The target is a 6-phosphofructo-2-kinase domain-containing protein from Amniota.

Target sequence: MTNSPTLIVMIGLPARGKTYMSKKLTRYLNWIGVPTKVFNLGVYRREAVQSYKSYDFFRHDNKEAMKIRKQCALVALEDVKAYVTEDGGQIAVFDATNTTRERRDLILNFAKENAYKVFFVESVCDDPEVIAANILVGAECS

Starting minibinder: QKVFELVVRLKFGNTTIIFRIRVYIDDSVDEEEAVFIFRAIKHVLSHLFRRSGGDVRVEYTTVYDDD

Computed backbone of the complex, before any changes:
């Protein structure tokens, strides 16, 4: 059991395996009695892109995609704060795929401001076949 | 900050794949909290890959390194 709210940041894992693992970790923690919720930036990003379809964006320009990703991270962090303060949450699993140094610093500053503890879980993959296998295994177990 | 490395060995028939996960922990995290989270991660990894029909072994070591 942690004594302070904890943020577990899942980065650098294969996309499909990462999301599935984030959900399984969350389910396990809840099962042993630790209130935990996953905050998937992919979900936030997809919802934000749907909202932007009513704006005339250039199809091939990814500058807006980068802006959307930053805004999605900020929204997700505020939802983490709400979960911890309003719903009695103890652990937030923050599922982020492409975290830059700026994004990591943003998360660290957020955690420091709220006295949250932080774990960055990063895959150091020496073998691309491990990534492919994790994606396949995740798809089969969903 | 503290750094730990989880080494996951996946065996599928004649193939052995080594998968490494580094966990970077803020200095405010005490050892009991770190071990609790590591056990949870190890449990999930072992369960996930075992359901695919492979043999899974997860080991972790402490790496006190600022990189």
């Amino acid at each position: 059991m942690t004594n302070s709210p904890t943020l577990i940041v899942m980065i650098g894992l294969p996309a499909r395996g990462k999301t599935y693992m984030s959900k399984k970790l969350t389910r396990y923690l809840n099962w042993i009695g630790v209130p935990t919720k996953v905050f998937n930036l992919g979900v936030y990003r997809r919802e934000a892109v749907q909202s932007y379809k009513s704006y005339d964006f250039f199809r091939h320009d990814n500058k807006e995609a980068m802006k959307i990703r930053k805004q999605c991270a900020l929204v997700a962090l505020e939802d983490v704060k709400a979960y911890v303060t309003e719903d009695g949450g103890q652990i937030a699993v923050f599922d982020a795929t492409n975290t830059t140094r700026e994004r990591r610093d943003l998360i660290l500053n957020f955690a420091k401001e709220n006295a949250y503890k932080v774990f960055f879980v990063e895959s150091v993959c020496d073998d691309p076949e491990v990534i492919a296998a994790n994606i396949l295994v995740g798809a089969e177990c969903s | 900050q503290k750094v730990f490395e989880l080494v996951v060995r996946l065996k599928f028939g004649n193939t052995t794949i080594i998968f490494r996960i580094r966990v970077y922990i803020d200095d405010s995290v005490d050892e009991e909290e770190a071990v609790f989270i590591f056990r949870a991660i190890k449990h999930v990894l072992s369960h996930l890959f075992r359901r695919s029909g492979g043999d899974v072994r997860v080991e972790y070591t402490t790496v006190y390194d600022d990189d």

Every structure and effect we discuss is computed, and none has been confirmed by experiment.

We begin with p.Tyr24Ile and p.Ile41Phe. Tyr24, on the binder's second strand, makes a backbone hydrogen bond to target Phe120 and lies against Phe120 and Glu122. Ile41, in the binder's helix, touches target Val121. The predicted affinity comes out flat. Ile24 keeps only the backbone bond, while Phe41 reaches target Ile8, Met10, Met21, Leu25 and Val121. Gain and loss may cancel, or neither may matter much. We keep the parent sequence.

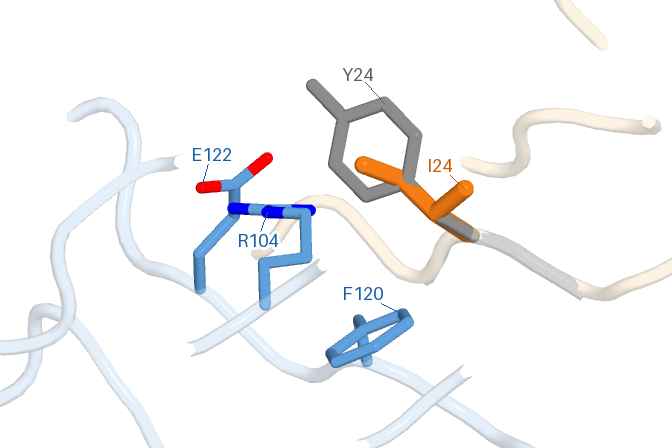
Here is p.Tyr24Ile beside target Arg104, Phe120 and Glu122, with the old side chain gray, the new one orange and the target's residues blue. The close-ups each come from a single predicted structure, whose polar contacts are dashed; the text goes by what most predictions agree on, which may be fewer bonds.

Now take p.Ser28Asn and p.Leu48Ile. Binder Ser28, in a loop, grazes target Lys117, and helical Leu48 rests on target Tyr20. For this pair, predicted binding is higher. Asn28 still only grazes Lys117, but Ile48 meets target Met21 and Lys24 as well as Tyr20. Its branched shape may fit that helix better, though we cannot divide the credit. Both mutations enter the parent sequence.

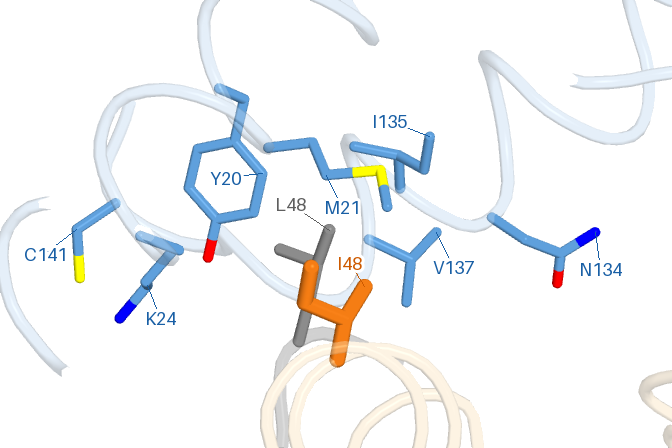
We see p.Leu48Ile near target Tyr20, Met21, Lys24 and Val137.

The next mutant combines p.Thr15Arg and p.Ile17Ala on the binder's second strand. Thr15 has no lasting contact with the target, and Ile17 leans on target Val130. Next to the parent sequence, this mutant is predicted to bind about equally well. Arg15 forms a salt bridge with target Glu129, while Ala17 only brushes Asp127 and Val130. Perhaps the new charge pair offsets the lost packing. Neither mutation is kept.

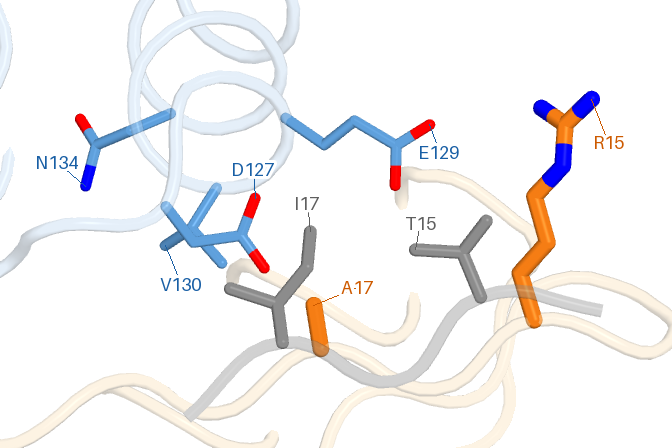
This view shows p.Ile17Ala and p.Thr15Arg with target Asp127, Glu129 and Val130.

Now p.Thr15Arg is paired with p.Tyr24Ala. Binder Thr15 is free of the target, while Tyr24 touches target Phe120 and Glu122 and hydrogen-bonds to both. When these mutations are introduced, modelled binding is essentially unchanged. Arg15 finds no steady partner this time, and Ala24 retains just the backbone bond to Phe120, suggesting that the ring is dispensable. The parent sequence stays.

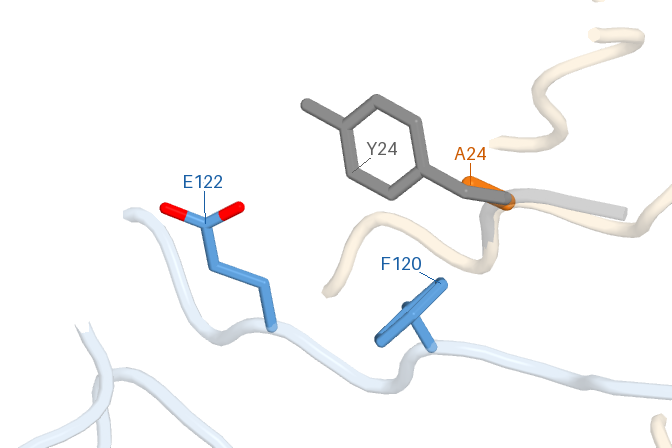
Here p.Tyr24Ala is drawn with target Phe120 and Glu122.

Consider p.Thr15Arg with p.Asp26Thr. Binder Thr15 again starts without a partner. Asp26, in the loop after the strand, touches target Val118 and shares a backbone hydrogen bond with it. Set against the parent sequence, the mutant's predicted binding is far superior. Arg15 pairs with target Glu129, Thr26 adds a second hydrogen bond to the Val118 backbone, and binder Asn28 now bonds to the backbone of target Tyr116. Since Arg15 brought no gain in its earlier pairings, a better anchored loop is the likelier explanation, though Thr26 is not tested alone. We carry both forward.

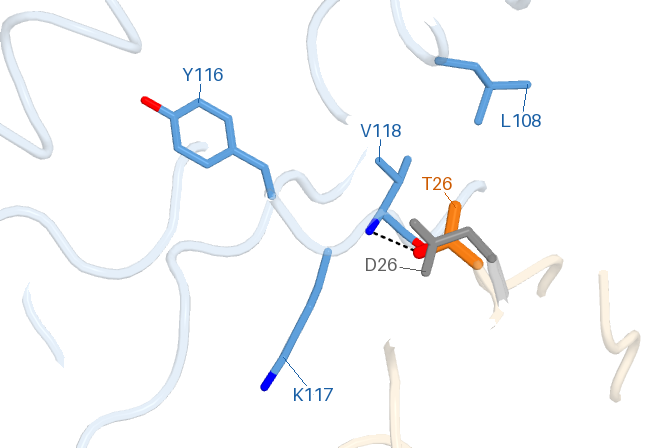
We see p.Asp26Thr among target Leu108, Tyr116, Lys117 and Val118.

We turn to p.Tyr24Arg and p.His47Asp. Binder Tyr24 lies across target Phe120 and Glu122, and His47, in the helix, has no stable contact. One would expect this mutant to bind about as tightly as the parent sequence. Arg24 keeps the Phe120 contacts but loses Glu122, and Asp47 forms a salt bridge with target Lys24. Exposed charge pairs compete with water, which may be why this one brings no net gain. We keep neither.

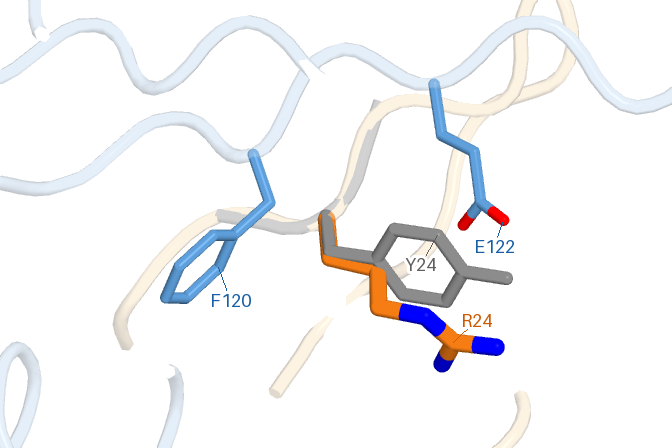
This is p.Tyr24Arg beside target Phe120 and Glu122.

Next come p.Tyr24Ala and p.Phe38Leu. Binder Tyr24 still contacts target Phe120 and Glu122, while helical Phe38 just skims target Phe119. The predicted affinity goes up. Ala24 holds only its backbone bond, Leu38 has no steady target contact, and binder Ile41 now reaches target Leu25. The helix may settle better without the phenylalanine, but the contacts do not clearly explain the gain. Both mutations join the parent sequence.

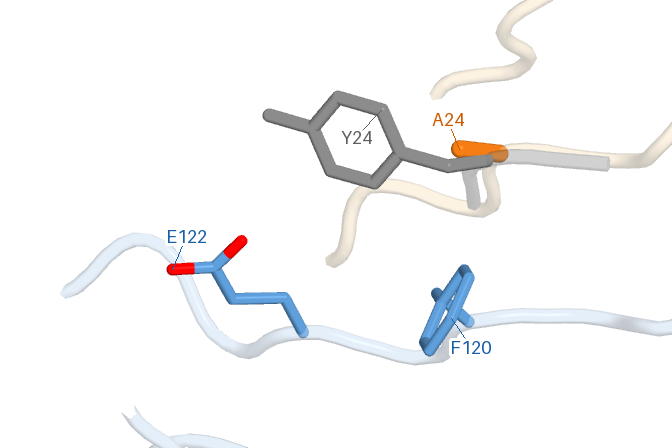
The view shows p.Tyr24Ala against target Phe120 and Glu122.

Now we try p.Val23Pro and p.Glu33Tyr. Val23, on the binder's strand, sits against target Phe119 and Val121. Glu33, early in the helix, touches target Thr2 and forms a salt bridge with Lys117. For this pair, computed binding is lower. Pro23 loses Val121, and Tyr33 gives up the salt bridge while touching target Met1, Thr6 and Lys117 and hydrogen-bonding to Thr6. The binder shifts, breaking the backbone bonds from its Arg20 and Arg22 to target Val124 and Glu122. Proline suits strands poorly, so it is a plausible cause. Both are dropped.

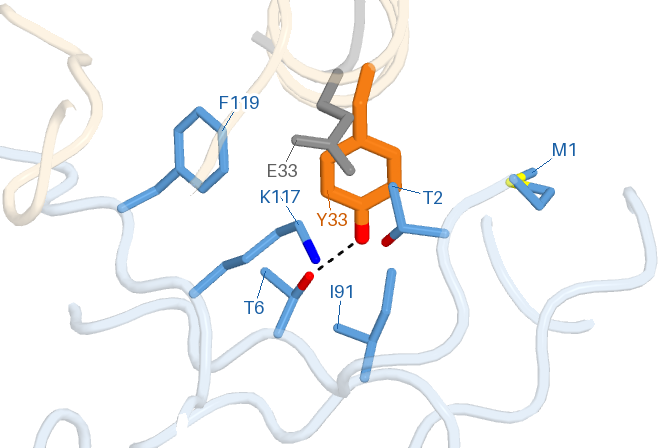
Here is p.Glu33Tyr with target Met1, Thr2, Thr6 and Lys117.

Take p.Thr26Asp with p.Phe49Asn. Binder Thr26 makes two hydrogen bonds to target Val118, and helical Phe49 rests on target Asn134 and Ile135. Next to the parent sequence, this mutant is predicted to bind far worse. Asp26 keeps only the backbone bond, Asn49 loses touch with the target, and packing thins at binder Val23, Ile41 and Val44. Losing either the loop's anchor or the aromatic ring could be responsible. We keep the parent sequence.

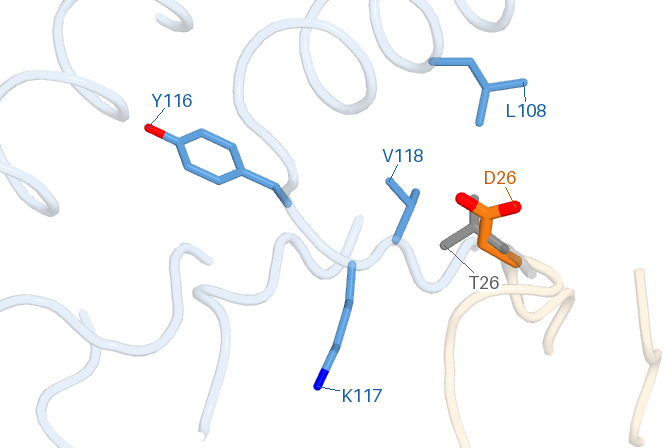
We see p.Thr26Asp near target Tyr116, Lys117 and Val118.

The next mutant carries p.Val23Ile and p.Phe36Ala. Binder Val23 touches target Phe119 and Val121, while Phe36, in the helix, covers target Leu29, Ile32 and Val34. With these mutations introduced, modelled binding is weakened. Ile23 touches only Val121, and Ala36 makes no lasting contact. Uncovering that hydrophobic patch probably costs something, though the extra bulk at 23 may contribute. Neither is retained.

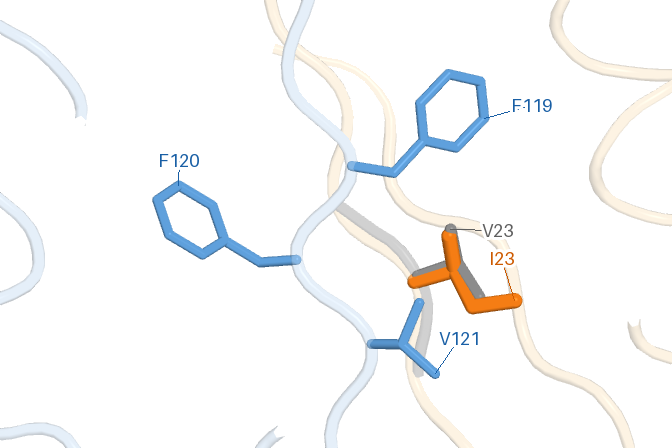
This view shows p.Val23Ile with target Phe119, Phe120 and Val121.

Now consider p.Thr26Trp and p.His43Met. Binder Thr26 is doubly hydrogen-bonded to target Val118, and helical His43 lies on target Tyr28. Set against the parent sequence, predicted binding is far inferior. Met43 still meets Tyr28. Trp26 reaches target Leu108 and Phe120 but loses the second hydrogen bond, as aspartate did. That shared loss suggests that threonine's hydroxyl matters more than added surface, although both tests include another mutation. The parent sequence stands.

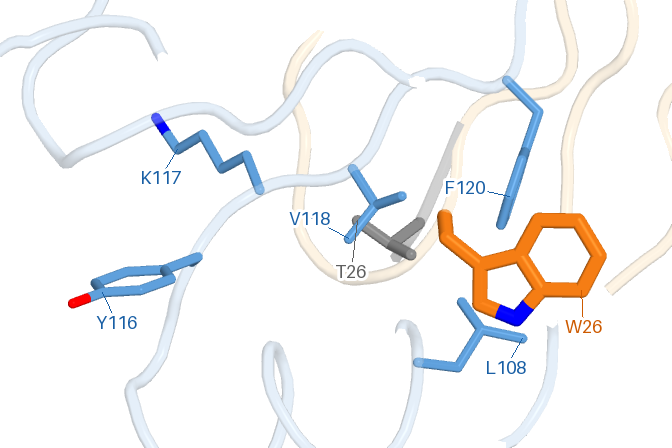
Here p.Thr26Trp is drawn with target Leu108, Val118 and Phe120.

We move to p.Val29Thr and p.Ala40Ser. Val29, in the binder's loop, contacts target Lys117 and Phe119, and helical Ala40 faces target Tyr28. One would expect this mutant to bind more weakly than the parent sequence. Thr29 keeps only Phe119, and Ser40 stays against Tyr28. Each puts a hydroxyl beside an aromatic ring with no new hydrogen bond to the target, which probably makes burial costlier. We discard both.

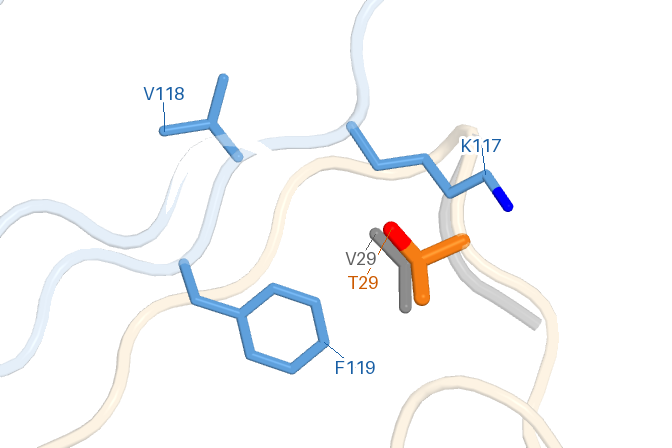
We see p.Val29Thr beside target Lys117, Val118 and Phe119.

Next are p.Ala24Arg and p.Phe49Tyr. Binder Ala24 offers only its backbone bond to target Phe120, and Phe49 touches target Asn134 and Ile135. The predicted affinity is flat. Arg24 lies on Phe120 but approaches the like charge of target Arg104, while Tyr49 moves to target Leu136 and Val137. Position 24 again looks tolerant, and a ring at 49 may suffice. The parent sequence is unchanged.

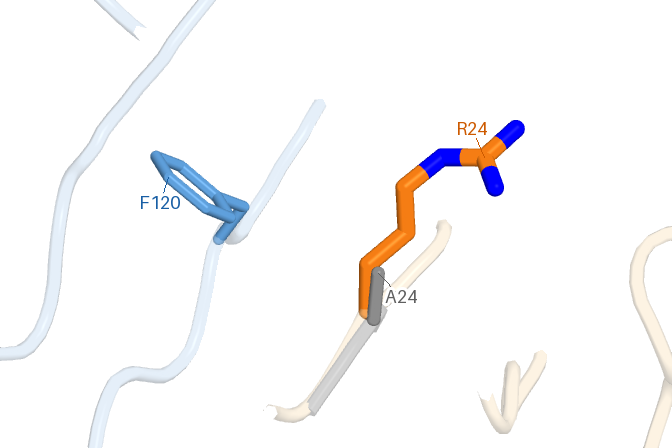
This is p.Ala24Arg next to target Phe120.

Now take p.Ile37Ser alone. Ile37, in the binder's helix, nestles against target Ile8 and Phe119. For this mutation, predicted binding is much lower. Ser37 keeps Phe119 but loses Ile8, and binder Ile41 loses target Leu25 and Val121. A small polar residue apparently cannot fill this hydrophobic site, and the neighbouring packing suffers too. We keep isoleucine.

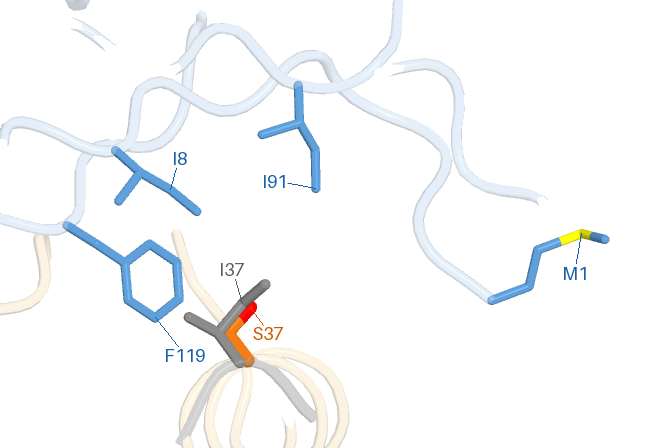
Here is p.Ile37Ser among target Met1, Ile8, Ile91 and Phe119.

We also try p.Val23Pro alone, replacing the binder valine that touches target Phe119 and Val121. Next to the parent sequence, this mutant is predicted to bind far worse. Pro23 loses Val121 and the binder shifts again. Its Arg20 and Arg22 lose their backbone bonds, and its Ile18 pairs with target Val124 instead. Proline alone is thus enough to disturb the modelled pairing, probably by distorting the strand. Valine stays.

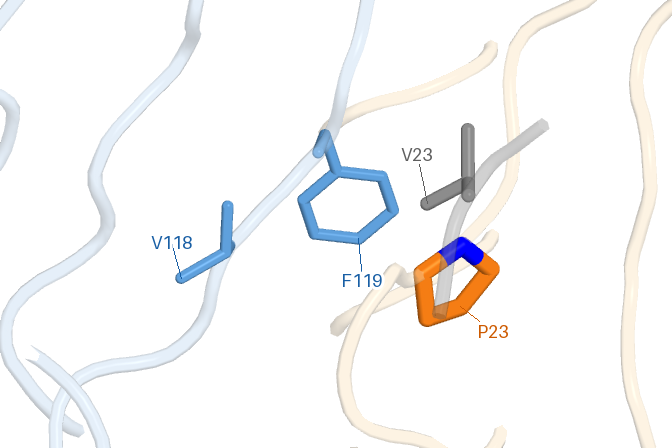
We see p.Val23Pro with target Val118 and Phe119, with the old binder overlaid on the new pose.

Consider p.Gly54Ile, in a binder loop where glycine makes no steady contact with the target. When it is introduced, modelled binding improves. Ile54 makes no steady contact either, so the interface does not explain the gain, and a stiffer loop is only a guess. We keep the mutation.

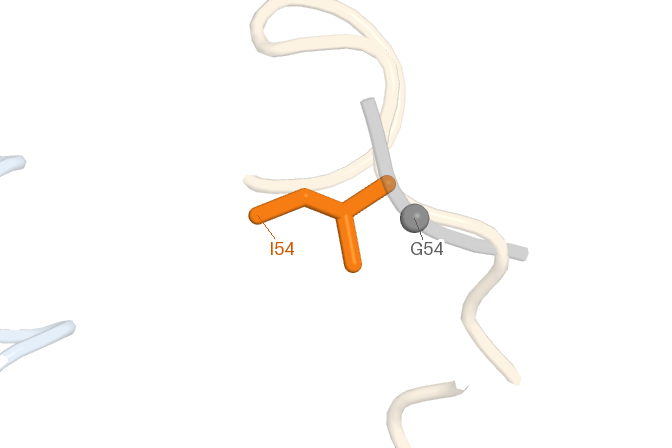
This view shows p.Gly54Ile, with no target residue near enough to draw.

That gives our best design, predicted to bind far better than the start, with a confidently modelled interface. It carries p.Thr15Arg, p.Tyr24Ala, p.Asp26Thr, p.Ser28Asn, p.Phe38Leu, p.Leu48Ile and p.Gly54Ile.

Final sequence: QKVFELVVRLKFGNRTIIFRIRVAITDNVDEEEAVFILRAIKHVLSHIFRRSGIDVRVEYTTVYDDD

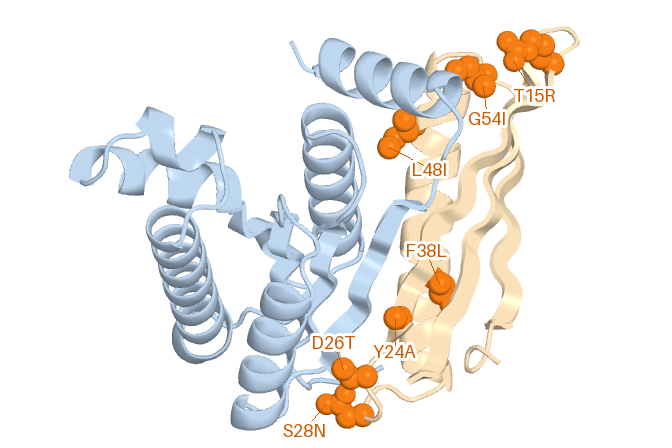
Here is the whole final complex, with the target pale blue, the binder pale orange and the side chains that differ from the start as orange spheres.

So what does this target want? The predictions favor a binder strand whose positions 20, 22 and 24 pair through the backbone with target Val124, Glu122 and Phe120. Valine suits binder position 23, while 24 accepts side chains large or small. In the following loop, they favor threonine at 26 and asparagine at 28, bonded to the backbone of target Val118 and Tyr116.

Alongside that strand, they favor a largely hydrophobic binder face: Val29 and Ile37 on target Phe119, Phe36 over the Leu29 patch, Ala40 against Tyr28, Ile48 beside Tyr20, and an aromatic ring at 49. Most of these preferences come from paired mutations and remain tentative. The clearest things to avoid are proline at binder position 23 and a small polar residue at 37. Replacing Thr26 also looks risky, and neither extra bulk nor a new salt bridge is enough to ensure better predicted binding.